Researcher: A lone cysteine sits in a loop between helices at this site on an AlpA family transcriptional regulator from Pseudomonadota. The binder is a nanobody, numbered sequentially rather than by an antibody scheme.

Target: MAQRTDTSTIPDALKNFDSLPDSANVRQSVVQGLVGCSAATVWRMVKRGSLPAPRKLSERVTTWNVGELRKALAE

Starting nanobody: QVQLQESGGGLVQAGGSLRLSCKASGISSRILRTTWYRQAPGKERELVALILGRGGTETVDSVKGRFTISRDNVQNTVYLEMNNLKPEDTAVYYCNALLSRGFQQYWGQGTQVTVSS

Predicted structure:
Amino acid sequence: MAQRTDTSTIPDALKNFDSLPDSANVRQSVVQGLVGCSAATVWRMVKRGSLPAPRKLSERVTTWNVGELRKALAE
Amino acid sequence: QVQLQESGGGLVQAGGSLRLSCKASGISSRILRTTWYRQAPGKERELVALILGRGGTETVDSVKGRFTISRDNVQNTVYLEMNNLKPEDTAVYYCNALLSRGFQQYWGQGTQVTVSS
């Protein structure tokens, strides 16, 4: 076994999430890492209200607010 | 010294049931979510189910209606109840927890589930 793909793909932005201010925004890959799920599951949770809705900074850039993510995960 | 320990795996005939447990010890901060993954030989690790600290749950379509995730906050244990098991469910099952202090992830060592036809 040459390598473990799941270990090598853990996003660095997730490792730094704790240091981000509540006003910061992160992309979908960080949200997927926080929840531990696929893109499809992220969107299902947004639709159900378990995760906050994202904001589009541009046509190509969809982000989530860090403060809202912290609130959605914590009780 | 946060540790996750999976248990409850084993050999079962198709159509059978198992309940996996993921017990967390050494917890010094809140668990924000717990996920179950599985990895079959020659395949990539895949998500099976998750539960958020606020109680919301999700399961992937391939196990929807057959697997149920739940949590006992007193024992810091998350369960995966697996019903109507099929040979394609054969895999090592891992739990992963995200803790609030430092937003650090922890992995269990895995438990083998083998479903014979």

Modeller: Every structure here is computed, and every effect on binding is predicted from those structures, not measured.

Researcher: Does the nanobody gain or lose affinity with p.Leu50Ile in CDR2?

Modeller: It gains predicted affinity and becomes the current lead. The starting design has no reliable placement, whereas Ile50 rests against target Val35 and Cys37. Branching nearer the backbone may fit that hydrophobic patch better.

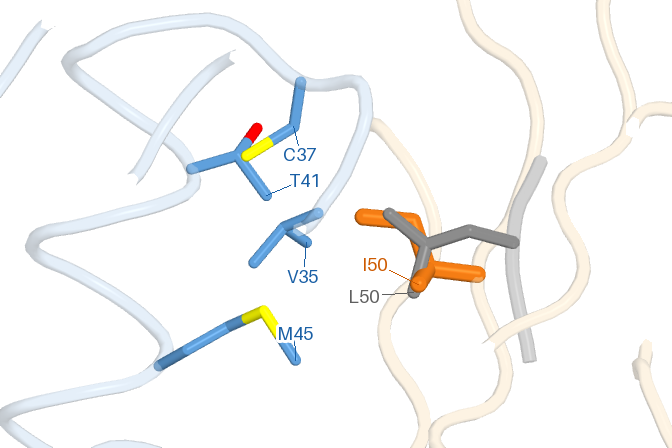
The p.Leu50Ile change, with the old side chain gray, the new one orange, and target Val35, Cys37, Thr41 and Met45 blue. Dashes in these pictures mark polar contacts in a single prediction; only those that persist from model to model count as bonds in the text.

Researcher: Which way does affinity move with p.Arg101Glu and p.Phe103Gly in CDR3?

Modeller: It is predicted to stay about level, so neither is kept. Arg101 has no steady contact, and Glu101 only grazes target Asp18. Phe103 lies against target Phe17, Asp18 and Leu34, while Gly103 just brushes Ile10, Leu14 and Lys15. The ring may be dispensable, though the changes could offset each other.

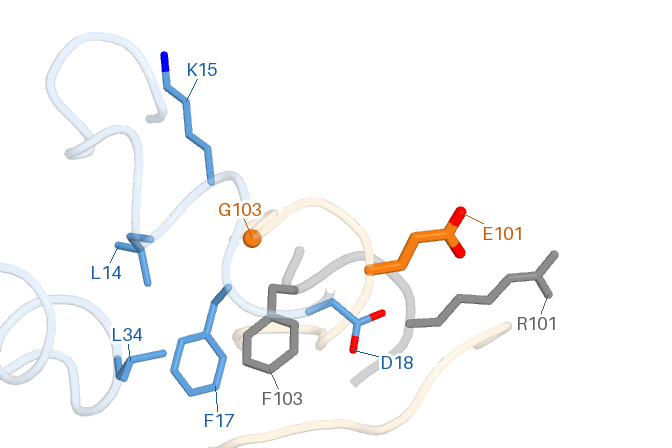
The p.Arg101Glu and p.Phe103Gly changes, with target Phe17, Asp18 and Leu34.

Researcher: Does p.Arg33Tyr in CDR1 make the binder stick better?

Modeller: No, predicted binding is far worse. Arg33 hydrogen-bonds to the backbone of target Gly33, Leu34 and Val35 and leans on Val35. With tyrosine, no dependable pose emerges, probably because its hydroxyl cannot replace arginine's spread of hydrogen-bond donors.

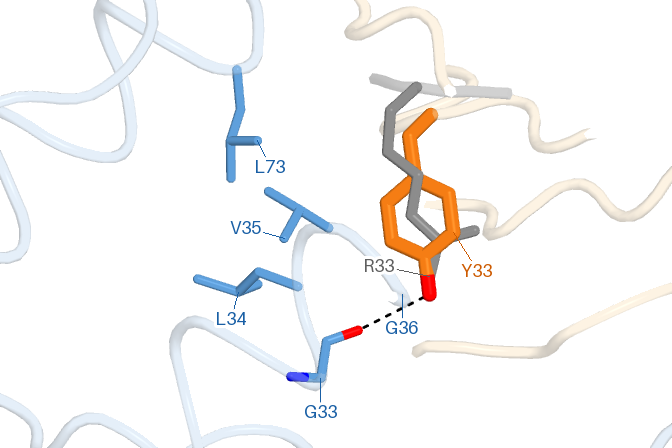
The p.Arg33Tyr change, with target Gly33, Leu34 and Val35.

Researcher: What does p.Arg33Lys do to complex formation?

Modeller: It is predicted to be strongly disfavoured. Lysine keeps the charge, yet the pose is again uncertain. That suggests the target backbone needs arginine's flat guanidinium group, beyond charge alone.

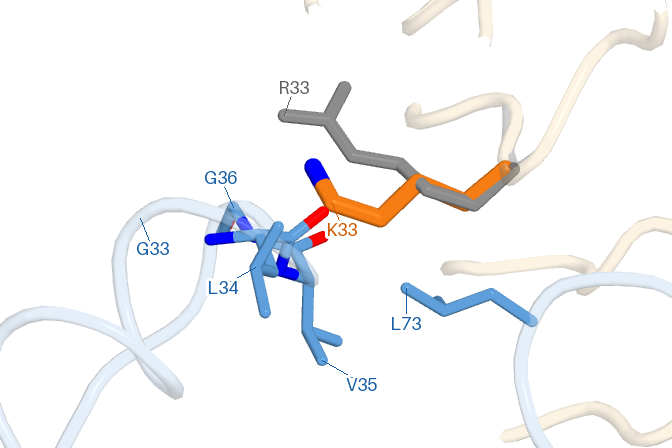
The p.Arg33Lys change overlaid on the earlier pose, with target Gly33, Leu34 and Val35.

Researcher: How would binding shift with p.Arg54Tyr in CDR2?

Modeller: It is expected to weaken greatly. Arg54 hydrogen-bonds to the backbone of target Lys71 and lies along Lys71, Ala72 and Glu75. The variant has no convincing placement, perhaps because a rigid ring fits poorly at this helix end.

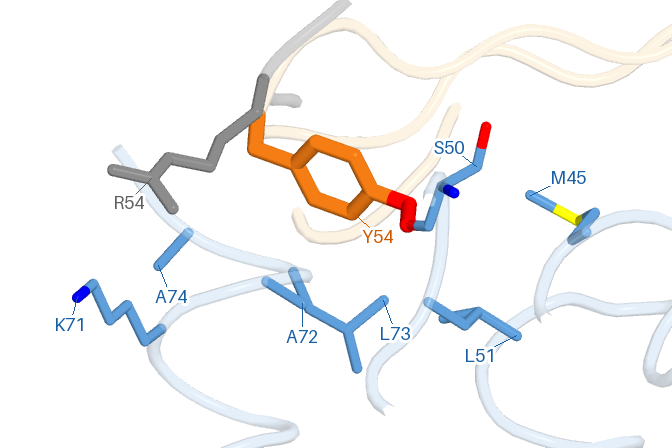
The p.Arg54Tyr change, with target Lys71, Ala72 and Leu73.

Researcher: Is affinity gained or lost with p.Leu32Ser in CDR1?

Modeller: Neither, by prediction, so leucine stays. Both residues contact target Leu73, suggesting that leucine's extra hydrophobic bulk adds little.

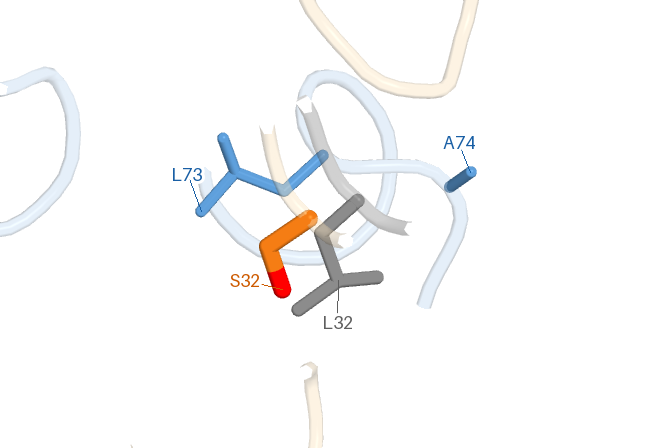
The p.Leu32Ser change, with target Leu73 and Ala74.

Researcher: Where does p.Gly53Phe in CDR2 take affinity?

Modeller: Downward, in the prediction. Gly53 makes a backbone-to-backbone hydrogen bond with target Leu73, and phenylalanine leaves the pose unresolved. Such a close approach may leave no room for a side chain.

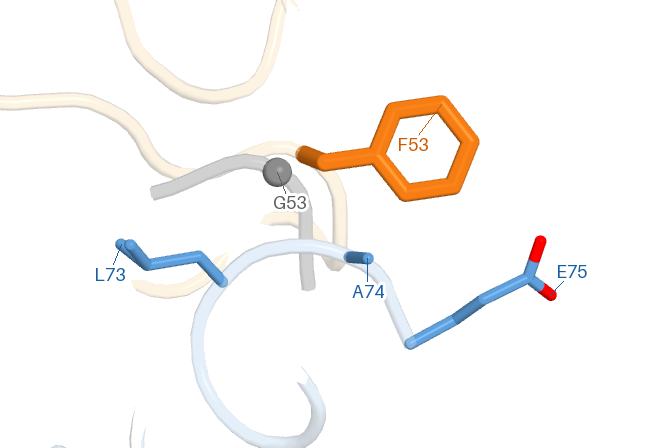
The p.Gly53Phe change, with target Leu73, Ala74 and Glu75.

Researcher: Do p.Leu52Tyr in CDR2 and p.Phe103His in CDR3 improve binding?

Modeller: No, modelled binding worsens. Leu52 sits against target Val35 and Met45, and Phe103 against Phe17, Asp18 and Leu34. The variant cannot be placed reliably. Both changes bring polar groups to largely hydrophobic contacts, but this round cannot separate their effects.

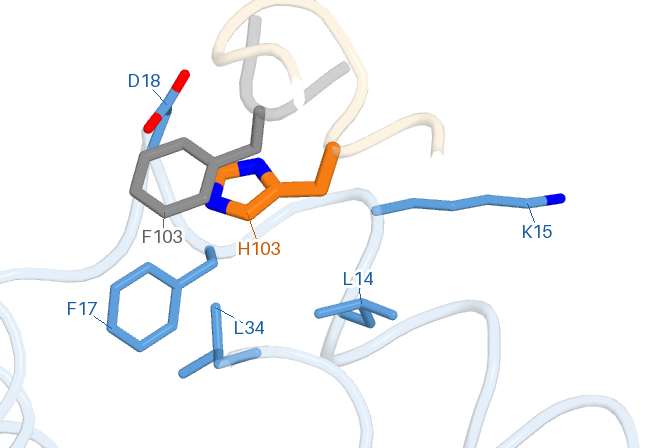
The p.Phe103His change, with target Phe17, Asp18 and Leu34.

Researcher: How does complex formation respond to p.Glu58Leu in CDR2?

Modeller: It is predicted to be about unaffected, so glutamate stays. Glu58 forms salt bridges with target Arg44 and Arg48 and touches Met45. Leucine instead nestles against Thr41, Arg44, Met45 and Arg48, and that packing may compensate for the lost charge pairing.

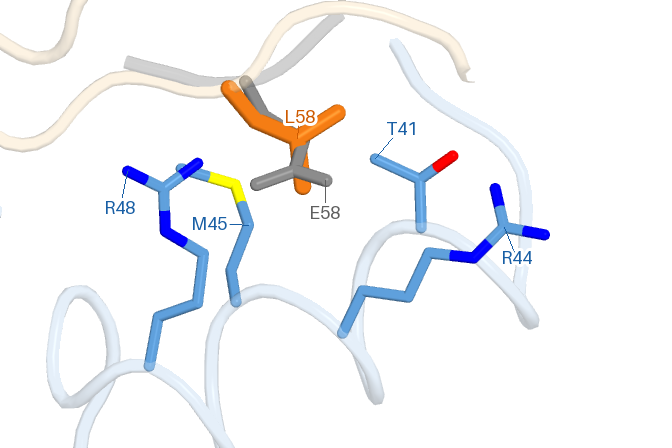
The p.Glu58Leu change, with target Thr41, Arg44, Met45 and Arg48.

Researcher: How would binding shift if the binder took on p.Arg54Trp?

Modeller: It is predicted to weaken sharply. Arginine's contacts with target Lys71, Ala72 and Glu75 give way to an uncertain pose. As with tyrosine, aromatic bulk seems unwelcome here.

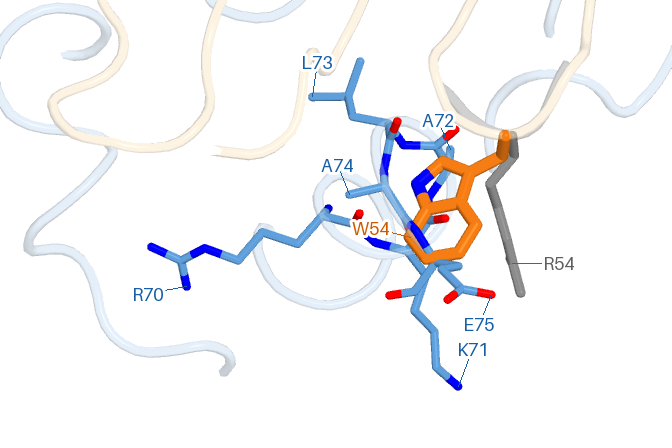
The p.Arg54Trp change overlaid on the earlier pose, with target Lys71, Ala72 and Glu75.

Researcher: Does p.Leu52Tyr alone gain or lose affinity?

Modeller: It loses predicted affinity, even with binder Phe103 intact. No trustworthy pose remains, so the place leucine occupies beside target Val35 and Met45 may be too tight or too nonpolar for tyrosine.

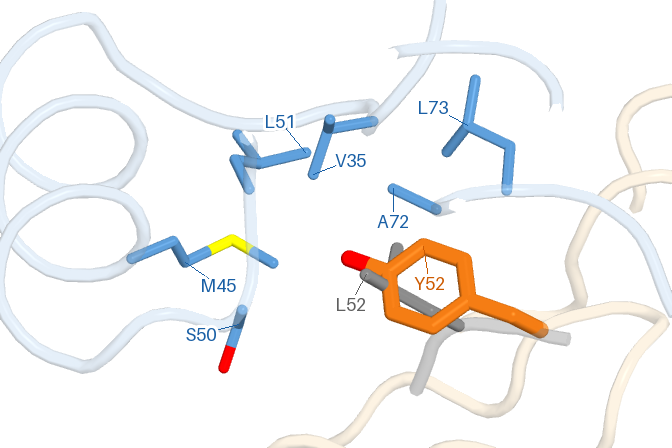
The p.Leu52Tyr change, with target Val35 and Met45.

Researcher: Which direction does affinity move with p.Leu32Pro and p.Glu58Pro?

Modeller: Computed affinity moves downward. Leu32's contact with target Leu73 and Glu58's salt bridges give way to an unsettled pose. Proline restricts the backbone and removes its amide hydrogen, so either change could distort the binding surface.

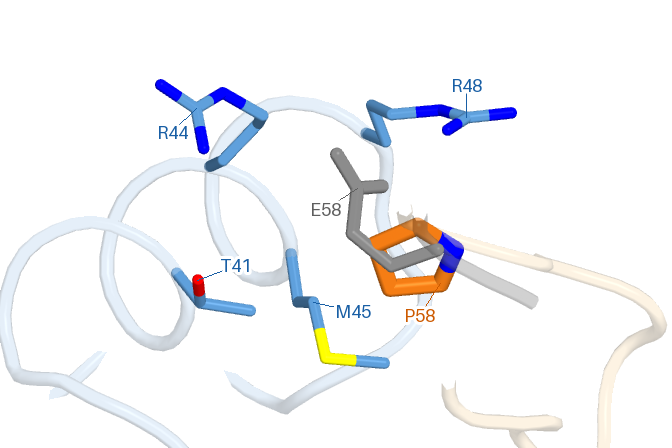
The p.Glu58Pro change overlaid on the earlier pose, with target Arg44, Met45 and Arg48.

Researcher: Does the binder stick better with p.Glu58Ser?

Modeller: No, predicted binding stays roughly where it is, and the current lead stands. Serine loses the salt bridges but still touches target Met45, while binder Leu47 gains contact with target Thr41. Those bridges appear dispensable.

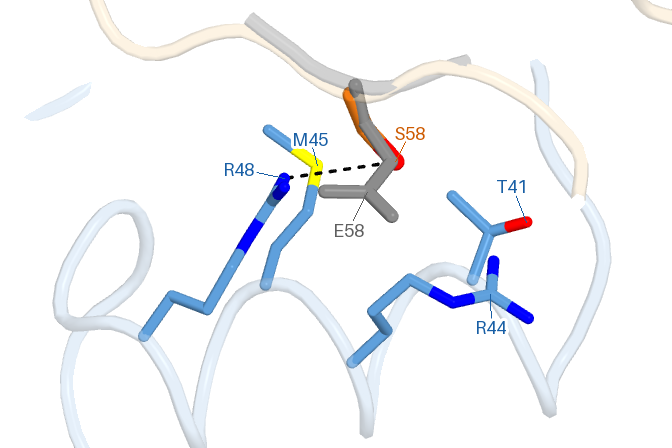
The p.Glu58Ser change, with target Thr41, Arg44, Met45 and Arg48.

Researcher: What is the effect of p.Gly53Thr on complex formation?

Modeller: It is predicted to be heavily disfavoured. Where glycine bonds to the backbone of target Leu73, threonine yields no credible pose. With phenylalanine also worse, the position probably needs glycine's small size or backbone freedom.

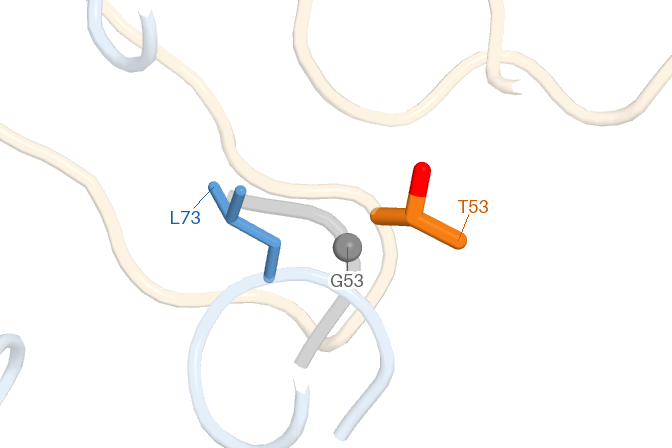
The p.Gly53Thr change, with target Leu73.

Researcher: How would p.Leu32Tyr shift binding?

Modeller: It is expected to strengthen greatly, making this the current lead. Tyrosine keeps the contact with target Leu73 and reaches Phe17, plausibly because its ring spans both hydrophobic residues. Binder Leu52 also gains contact with target Leu51, and binder Arg54 a backbone hydrogen bond with target Ala72. Binder Phe103 trades target Phe17 and Asp18 for Ile10, and binder Asp61 loses its salt bridge to target Arg44.

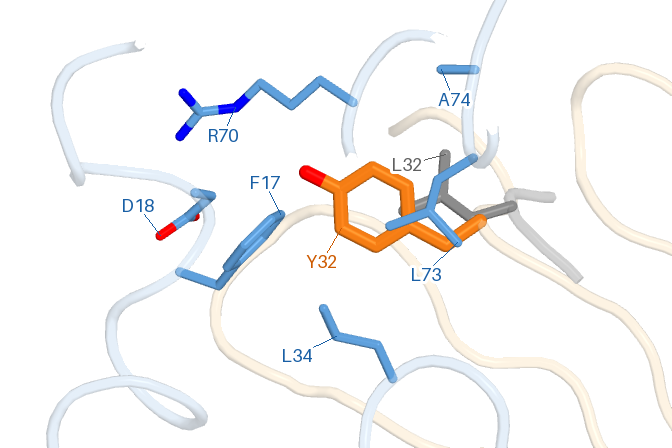
The p.Leu32Tyr change, with target Phe17, Asp18, Leu34 and Leu73.

Researcher: Do p.Arg54Gly and p.Gly56Ala in CDR2 bring a gain or a loss?

Modeller: A predicted gain in affinity, and both join the current lead. Gly54 gives up packing against target Lys71 and Ala72 but retains the backbone bond to Ala72. Ala56 settles against target Ser50, which glycine only skims. Elsewhere, binder Leu52, Gly53 and Tyr106 respectively lose their packing with target Leu51, hydrogen bond to Leu73 and packing with Ala2. Neither change can be credited alone, but Arg54's side chain looks unnecessary here.

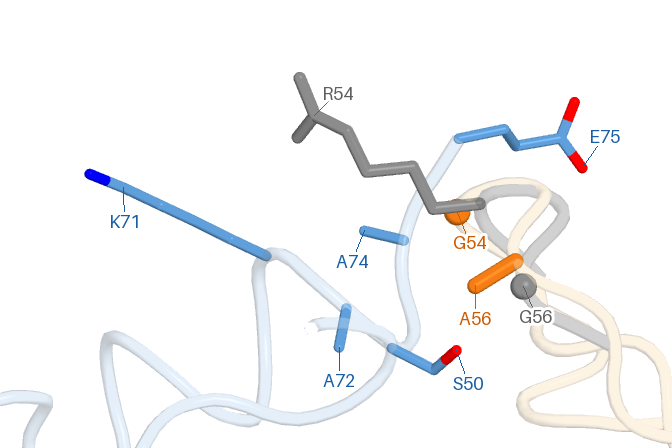
The p.Arg54Gly and p.Gly56Ala changes, with target Ser50, Lys71 and Ala72.

Researcher: Which way does affinity go with p.Tyr32Arg?

Modeller: Downward, as modelled, so tyrosine stays. In the current lead it lies against target Phe17, Leu34 and Leu73. Arginine keeps Leu73 and forms salt bridges with Asp18 and Glu75, while binder Arg30 gains a hydrogen bond to the backbone of target Ala74. These polar gains apparently cannot replace the ring's packing.

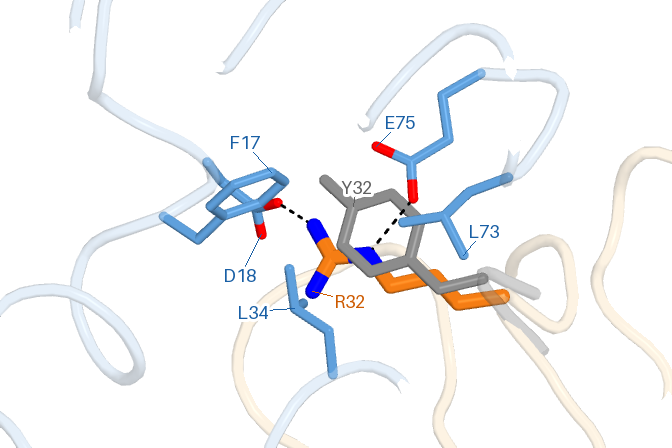
The p.Tyr32Arg change, with target Phe17, Asp18, Leu73 and Glu75.

Researcher: Does p.Phe103Gly by itself make the binder stick better?

Modeller: Yes, predicted binding improves, and the change is carried forward. Phe103 now presses on target Ile10 and Leu14, whereas glycine hardly reaches Leu14 and Lys15, so the contacts do not explain the gain. The earlier neutral result involves both p.Arg101Glu and a different lead.

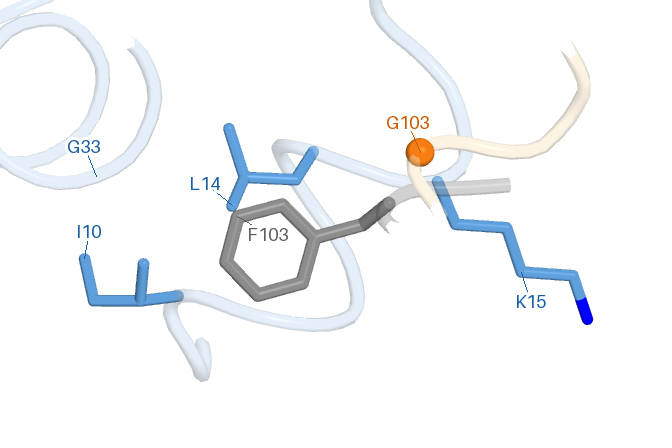
The p.Phe103Gly change, with target Ile10, Leu14 and Lys15.

Researcher: What do p.Ser100Trp and p.Gly102Gln in CDR3 do to complex formation?

Modeller: It is predicted to be disfavoured, so neither is kept. Binder position 100 only grazes target Asp18 either way, and position 102 goes from brushing target Leu14 and Lys15 to brushing Lys15 and Asp18. The added bulk finds no firm contact, but the cause of the loss is unclear.

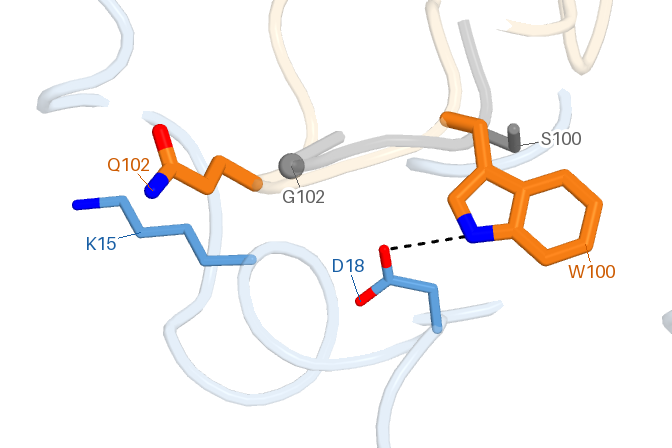
The p.Ser100Trp and p.Gly102Gln changes, with target Lys15 and Asp18.

Researcher: Which design is best overall?

Modeller: The one carrying p.Leu32Tyr, p.Leu50Ile, p.Arg54Gly, p.Gly56Ala and p.Phe103Gly. It is predicted to bind far better than the start, with a confidently modelled interface.

Its sequence is: QVQLQESGGGLVQAGGSLRLSCKASGISSRIYRTTWYRQAPGKERELVAIILGGGATETVDSVKGRFTISRDNVQNTVYLEMNNLKPEDTAVYYCNALLSRGGQQYWGQGTQVTVSS

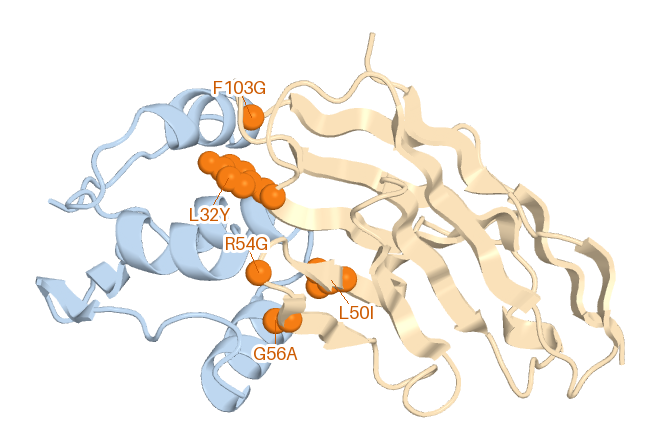
The final complex, with the target pale blue, the binder pale orange and side chains differing from the start as orange spheres.

Researcher: What does this target want from a binder?

Modeller: In CDR1, the predictions favour Arg33 for hydrogen bonds to the target backbone from Gly33 to Val35, and Tyr32 for packing against target Phe17 and Leu73 and bonding to Asp18. In CDR2, they favour aliphatic Ile50 and Leu52 over target Val35, Cys37 and Met45, then small Gly53, Gly54 and Ala56 near target Ala72 and Ser50. From the framework, Tyr37 bonds to the backbone of target Gly36 and Leu47 touches Cys37, though neither is varied.

Binder position 58 tolerates glutamate, leucine or serine, and glycine is preferred at 103 in the final setting. The predictions argue against tyrosine or lysine at 33, arginine at 32, tyrosine at 52, added bulk at 53 and aromatics at 54, as well as paired prolines at 32 and 58 or enlarging 100 and 102 together. Overall, they favour backbone hydrogen bonds and well-fitted hydrophobic packing over extra salt bridges.